How does a protein grip a surface where charges, hydroxyl groups and greasy side chains sit side by side? Covering a polar group costs it the company of water, while covering a nonpolar one pays only if the shapes fit. That was the problem posed by a patch of helices and loops on a bacterial BRCT domain-containing protein.

The target sequence: MNIRIQNFGENLLNRPSGREAFLMAKAYIFKDIKPTEEIVLDFEEIKVMTPSWLDEFITGIKTEFNNELKYINTENPSVSASLKTILV

The starting design, a 94-residue minibinder: PSYPERVRAFKRKAKEDTLIILSKYMAQTLRRTGRKEVTEEELENAIDKIVNILYDEAKMENLDLTKEEIKKFVKKYIKENEKAIQEFLNKMMQ

Predicted starting complex, target first:
């Protein structure tokens, strides 16, 4: 399952928006996810993102789902910095 | 985790949030104006926006940080990290 993060892209700057994005993904994207599926977070075309947004989004996923997470297209400076902050 | 530990974790992430958000506002300003540097007023306006963002996040995490405490923290970070901020801004302008 590939999740294009840019689809949440109006506000990737703060924790409340990250929580809201997770709740939308839970309701509409993860609704029928199989336990064996990978969740691929795709950061293509992301211009700006913060660690607080990303932490809230990923924490939501990890709290309610056991699926493996993968990250692709992470070259944007804010994306790579956010991932480094959260995943260490 | 204890309340002091939660505050430390918040501040650790808030430093990176500040770096990224400040660089975003500075990049937007420089692109809009064509100038090489933001003015003191433009910097202060960006700081106020960052403080509002971090205040809302602190409230979401049940932390009793005031906007004044957050503004002091943000200004201290900026003063101590001017070089890192400029380097990140340069990356974002490319």
């Amino acid at each position: 399952m590939n999740i294009r993060i840019q689809n949440f892209g109006e506000n990737l700057l703060n924790r409340p928006s990250g929580r809201e994005a997770f709740l939308m993904a839970k309701a509409y994207i993860f609704k029928d996810i199989k336990p064996t599926e990978e969740i691929v977070l795709d950061f293509e075309e992301i211009k700006v993102m913060t660690p607080s947004w990303l932490d809230e989004f990923i924490t939501g996923i990890k709290t309610e789902f056991n699926n493996e997470l993968k990250y692709i297209n992470t070259e944007n400076p804010s994306v790579s910095a956010s991932l480094k902050t959260i995943l260490v | 985790p204890s309340y002091p530990e939660r505050v430390r974790a918040f501040k650790r992430k808030a430093k990176e949030d500040t770096l990224i958000i400040l660089s975003k506002y500075m990049a937007q300003t420089l692109r809009r104006t064509g100038r090489k540097e933001v003015t003191e007023e433009e910097l202060e306006n960006a700081i106020d926006k960052i403080v509002n963002i971090l205040y809302d996040e602190a409230k979401m995490e049940n932390l009793d940080l005031t906007k004044e405490e957050i503004k002091k923290f943000v200004k201290k970070y900026i003063k101590e990290n001017e070089k890192a901020i400029q380097e990140f801004l340069n990356k974002m302008m490319q």

All structures and binding effects here were computed, not measured. Each variant made one substitution in the current lead, initially the starting design, and was compared with it.

The first variant changed Lys91 to Phe in the binder's third helix, and predicted binding was greatly diminished. The lysine had rested against the target's Pro77. With phenylalanine, the binder could not be placed reliably, so there were no new contacts to explain the loss.

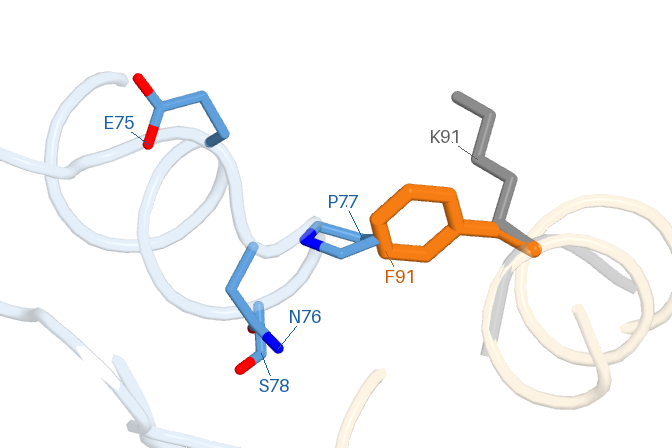
Lys91 to Phe overlaid on the earlier pose, with the old side chain gray, the new one orange and target residues Glu75 to Ser78 blue. These views use one predicted model apiece and draw its polar contacts as dashes; the description keeps to bonds found in a majority of the models.

Changing Lys91 to Glu was essentially inconsequential for predicted binding. Glutamate lay against the target's Pro77 just as lysine had, suggesting that this contact did not depend on a positive charge. The current lead kept its lysine.

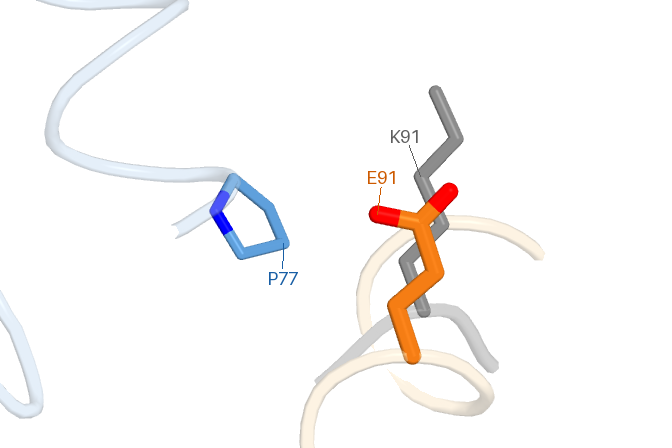
Lys91 to Glu beside target Pro77.

Following Glu61 to Gln, in the second helix, the target was expected to be bound far worse. Glutamate had formed a salt bridge with the target's Arg15, and the variant had no dependable pose. Since glutamine is similar in size but neutral, the missing charge was the likely cause.

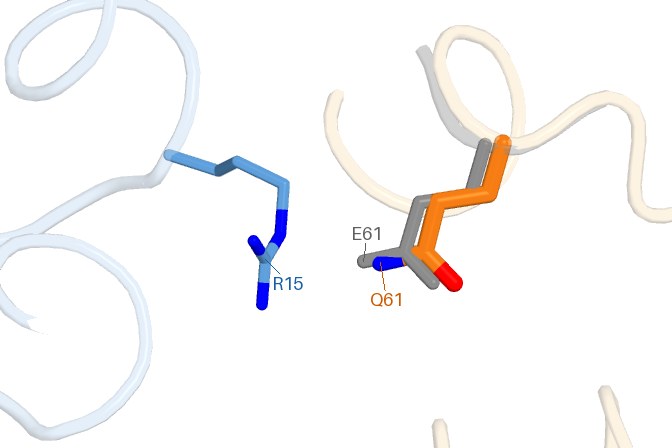
Glu61 to Gln overlaid on the earlier pose, beside target Arg15.

The Met60 to Lys variant lost a great deal of predicted affinity. This second-helix methionine had nestled against the target's Arg15, Pro16, Arg19 and Glu56. No convincing complex emerged with lysine, whose positive charge may have been unwelcome near the arginines.

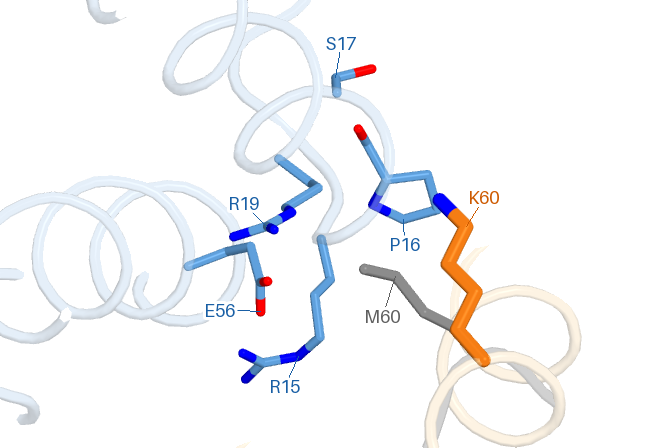
Met60 to Lys overlaid on the earlier pose, among target Arg15, Pro16, Arg19 and Glu56.

The thing to know about Ile21 to Asn is that it severely weakened the modelled interaction. Isoleucine, on the first helix, had packed against the target's Thr50. The variant's placement was uncertain, but a polar amide was plausibly a poor replacement for that hydrocarbon surface.

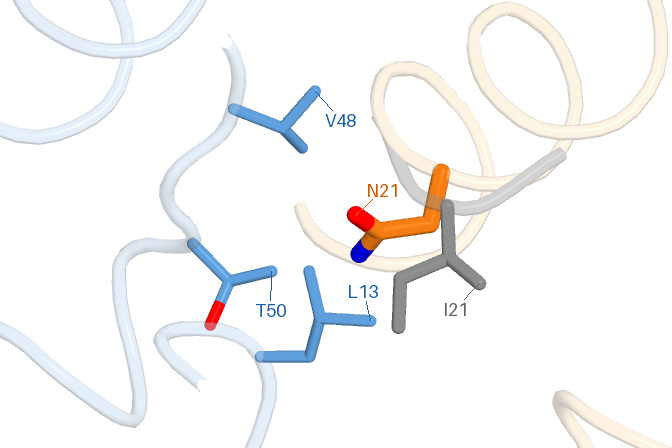
Ile21 to Asn overlaid on the earlier pose, near target Leu13, Val48 and Thr50.

With Met60 to Leu, the binder was predicted to hold the target less avidly. Methionine's fit against the target's Arg15, Pro16, Arg19 and Glu56 gave way to an uncertain pose. Leucine is also hydrophobic, so methionine's longer, unbranched shape probably mattered too.

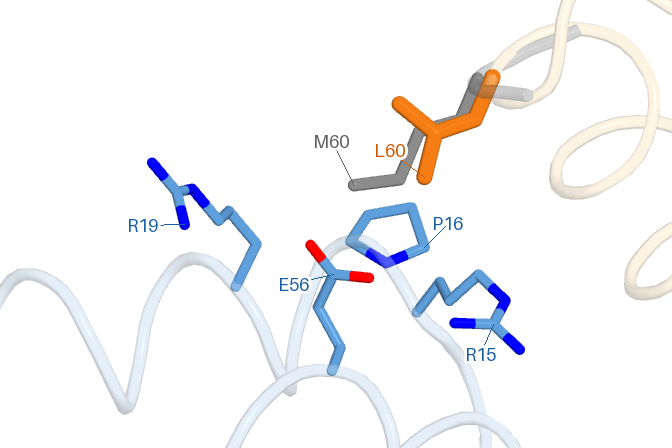
Met60 to Leu among target Arg15, Pro16, Arg19 and Glu56.

Next came Ile20 to Asp in the first helix, which sharply diminished computed binding. Isoleucine had touched the target's Thr50, Pro51 and Ser78. Aspartate yielded no trustworthy arrangement, perhaps because it would have removed nonpolar packing and buried a charge without a partner.

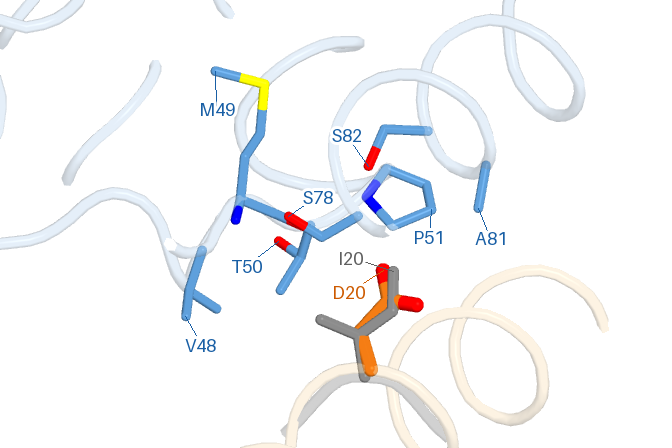
Ile20 to Asp overlaid on the earlier pose, near target Met49, Thr50, Pro51 and Ser78.

For predicted binding, Phe88 to Leu was harmful. This third-helix ring had leaned on the target's Pro77 and Ser78. The smaller leucine may have covered that surface less well, though the resulting pose was too doubtful to tell.

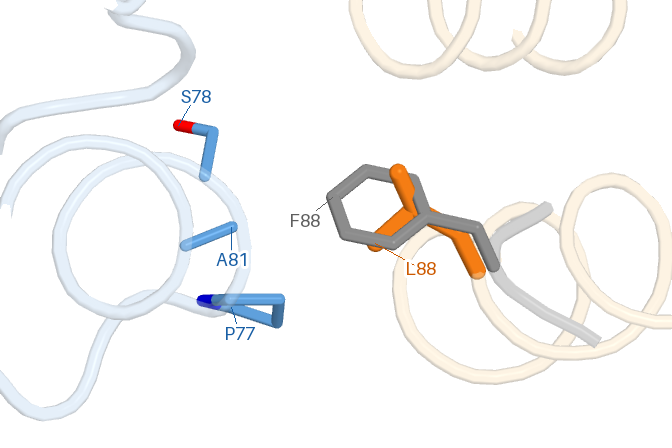
Phe88 to Leu beside target Pro77, Ser78 and Ala81.

After Lys24 to Met, in the first helix, the target was expected to be bound better. Both side chains packed against the target's Leu13 and Val48. Methionine likely suited these greasy loop residues because it offered a flexible chain without lysine's charge. This variant became the current lead.

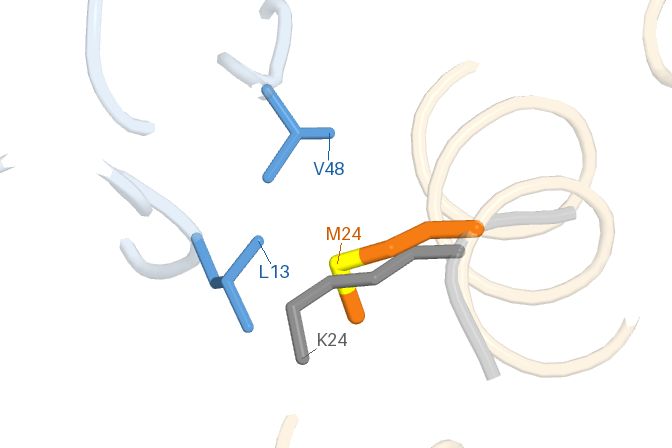
Lys24 to Met beside target Leu13 and Val48.

The Ile20 to Trp variant suffered a large loss of predicted affinity. In the current lead, isoleucine sat against the target's Thr50 and Pro51, whereas tryptophan left the binding geometry unresolved. Together with the aspartate result, this suggested a space suited to a modestly sized nonpolar group.

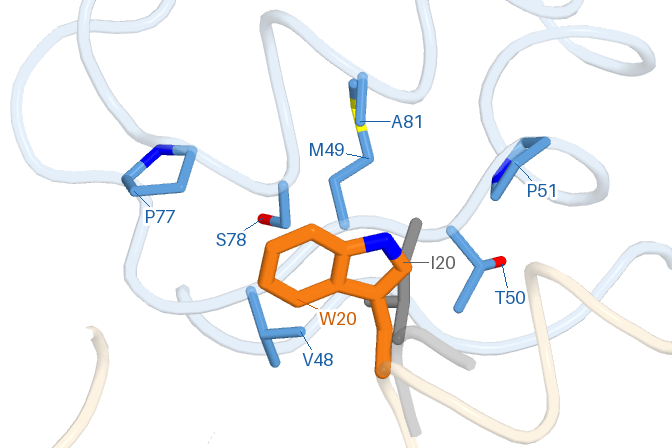
Ile20 to Trp near target Met49, Thr50, Pro51 and Ser78.

What mattered about Lys91 to Val was that it weakened the modelled interaction. Valine still met the target's Pro77, but elsewhere the binder's Lys13 lost its salt bridge to the target's Asp55. The local contact did not explain the decline, and the role of the distant change was unclear.

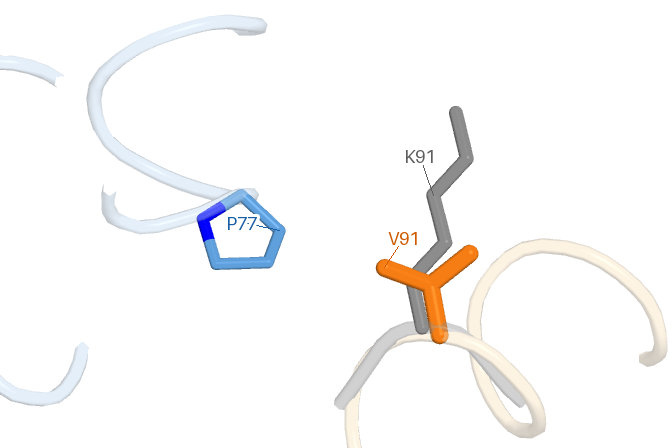
Lys91 to Val beside target Pro77.

With Glu57 to Asn, in the second helix, the binder was predicted to bind far more avidly. Glutamate had packed against the target's Asn14 and Arg15 and hydrogen-bonded to Ser52 and the Arg15 backbone. Asparagine kept the packing and backbone bond with Arg15. Meanwhile, the binder's Ile53 gained contact with the target's Leu13 and Asn14, and the binder's Lys13 traded its salt bridge with target Asp55 for packing. A shorter, neutral side chain may have let the helix settle more snugly. Asn57 joined Met24 in the current lead.

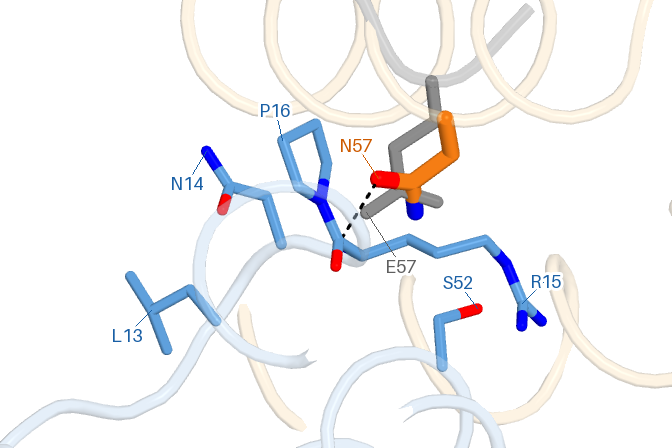
Glu57 to Asn among target Leu13, Asn14, Arg15, Pro16 and Ser52.

Phe88 to Met was examined next, and computed binding was largely unaffected. Phenylalanine by now reached the target's Pro77, Ser78 and Ala81, while methionine touched only Pro77. Its flexible chain may have made that contact more readily than branched leucine could, although leucine was tested in an earlier design. Phe88 stayed.

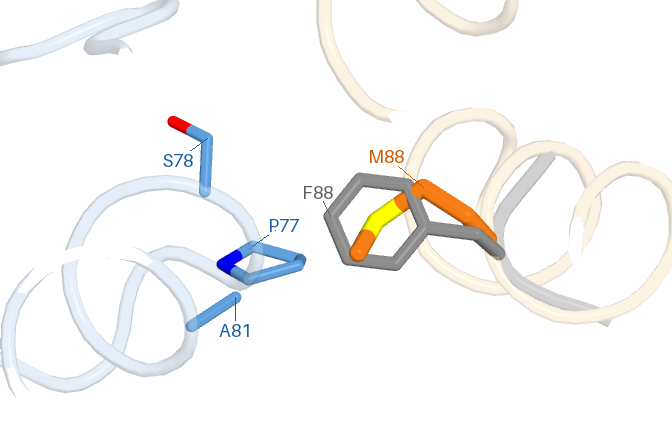
Phe88 to Met beside target Pro77, Ser78 and Ala81.

Changing Met60 to Asp was detrimental to predicted binding. Aspartate retained contact with the target's Arg15 and Pro16 but gave up methionine's packing against Arg19 and Glu56. It also put a negative charge near that glutamate, so repulsion may have compounded the shorter reach.

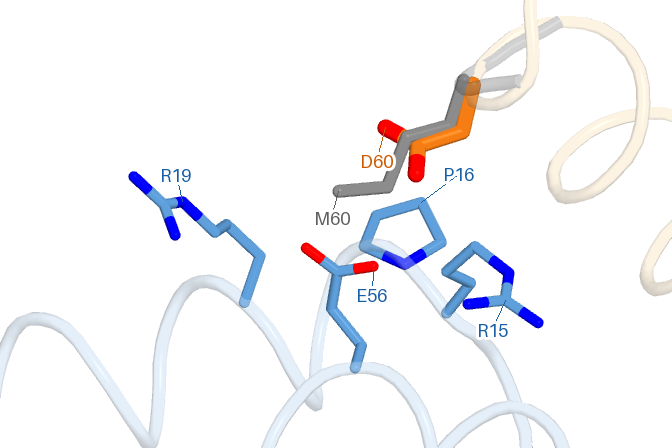
Met60 to Asp among target Arg15, Pro16, Arg19 and Glu56.

Following Asp17 to Leu, in the first helix, far poorer binding was expected. Aspartate had hydrogen-bonded to both the backbone and the side chain of the target's Ser52. Leucine's side chain can make neither bond, which probably explains why no well-defined complex appeared.

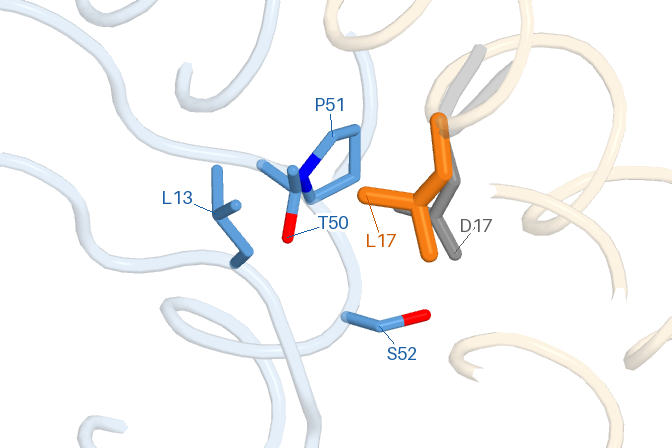
Asp17 to Leu overlaid on the earlier pose, near target Leu13, Thr50, Pro51 and Ser52.

The Met60 to Gly variant lost predicted affinity. Where methionine had spanned the target's Arg15, Pro16, Arg19 and Glu56, glycine made no lasting contact, and it may also have loosened the helix. The salt bridge from binder Lys13 to target Asp55 returned but evidently did not compensate.

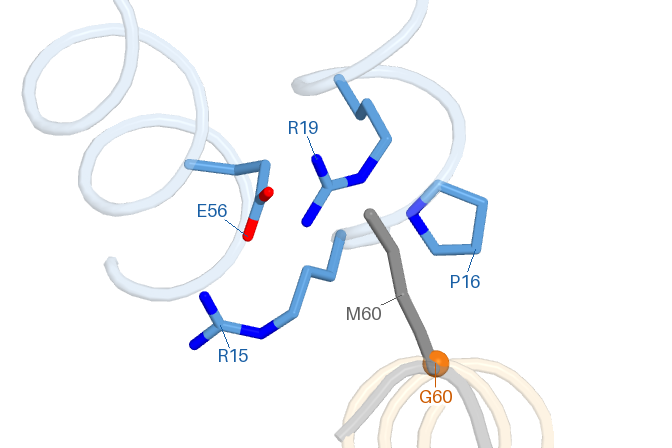
Met60 to Gly among target Arg15, Pro16, Arg19 and Glu56.

The point about Asn57 to Gln is that it greatly weakened the modelled interaction. Glutamine kept asparagine's packing and backbone hydrogen bond with the target's Arg15 and also touched Asn14. However, the binder's Lys13 and Glu16 lost their packing against the target's Asp55 and Pro51, respectively. Glutamine is neutral but as long as the original glutamate, so asparagine's advantage seemed to depend on its shortness.

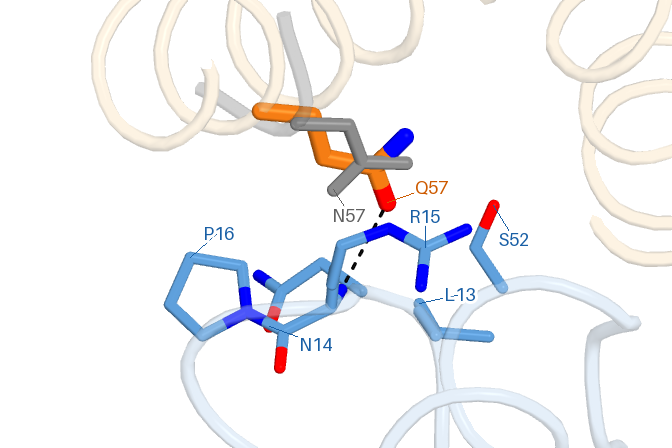
Asn57 to Gln among target Leu13, Asn14, Arg15, Pro16 and Ser52.

With Lys91 to Leu, the binder was expected to bind much as before, and the substitution was not kept. Leucine preserved the contact with the target's Pro77. Lysine, glutamate and leucine all sit comfortably in helices, which might explain why they fared better than beta-branched valine or bulky phenylalanine.

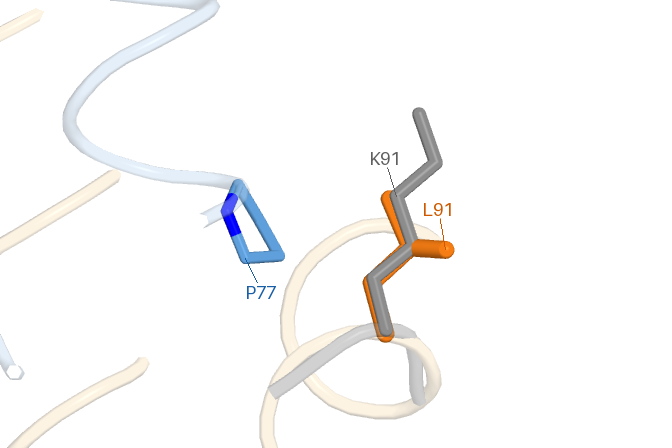
Lys91 to Leu beside target Pro77.

Another variant changed Glu16 to Val in the first helix, and predicted binding was enhanced. Valine packed against the target's Pro51 and Thr85, as glutamate had, while the binder's Ile20 shifted from target Pro51 to Met49. A compact hydrocarbon probably matched the proline ring and threonine methyl better than a charged side chain did. Val16 was carried forward.

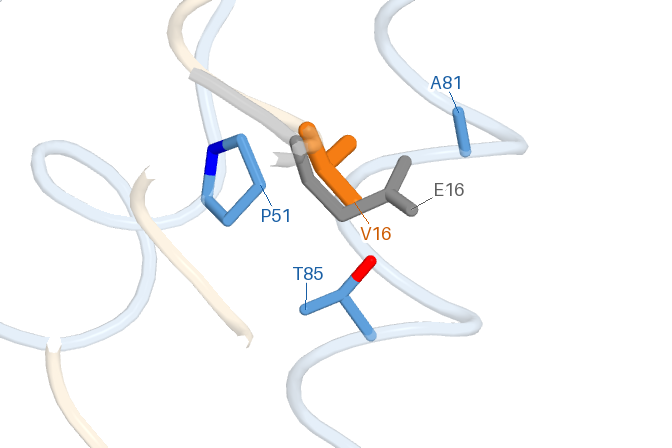
Glu16 to Val beside target Pro51, Ala81 and Thr85.

The best design overall combined Glu16 to Val, Lys24 to Met and Glu57 to Asn. Its interface was modelled with confidence, and its predicted binding was far better than the starting design's.

Its sequence: PSYPERVRAFKRKAKVDTLIILSMYMAQTLRRTGRKEVTEEELENAIDKIVNILYDNAKMENLDLTKEEIKKFVKKYIKENEKAIQEFLNKMMQ

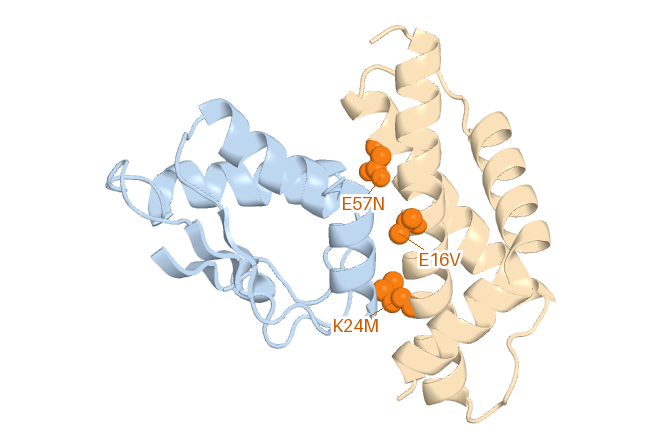
The final complex, with the target pale blue, the binder pale orange and the side chains that differ from the start as orange spheres.

For this target, the predictions favored a binder with precisely sized polar anchors: Asp17 hydrogen-bonding to the target's Ser52, a short Asn57 reaching both that serine and the Arg15 backbone, and a negative Glu61 pairing with the Arg15 side chain. Around them, they favored nonpolar packing. On the binder's first helix, that meant compact Val16, Ile20 and Ile21 along the target's Met49 to Pro51 stretch, and Met24 against target Leu13 and Val48. On the other helices, it meant a long, flexible Met60 beside the target's arginines and phenylalanine or methionine at position 88 against target Pro77.

Binder position 91 tolerated either charge or leucine, but not valine or phenylalanine. The predictions also argued against removing the carboxylates at 17 or 61, lengthening the side chain at 57, putting charge or great bulk at 20, making 21 polar, using leucine at 88, or exchanging Met60 for something charged, branched or tiny.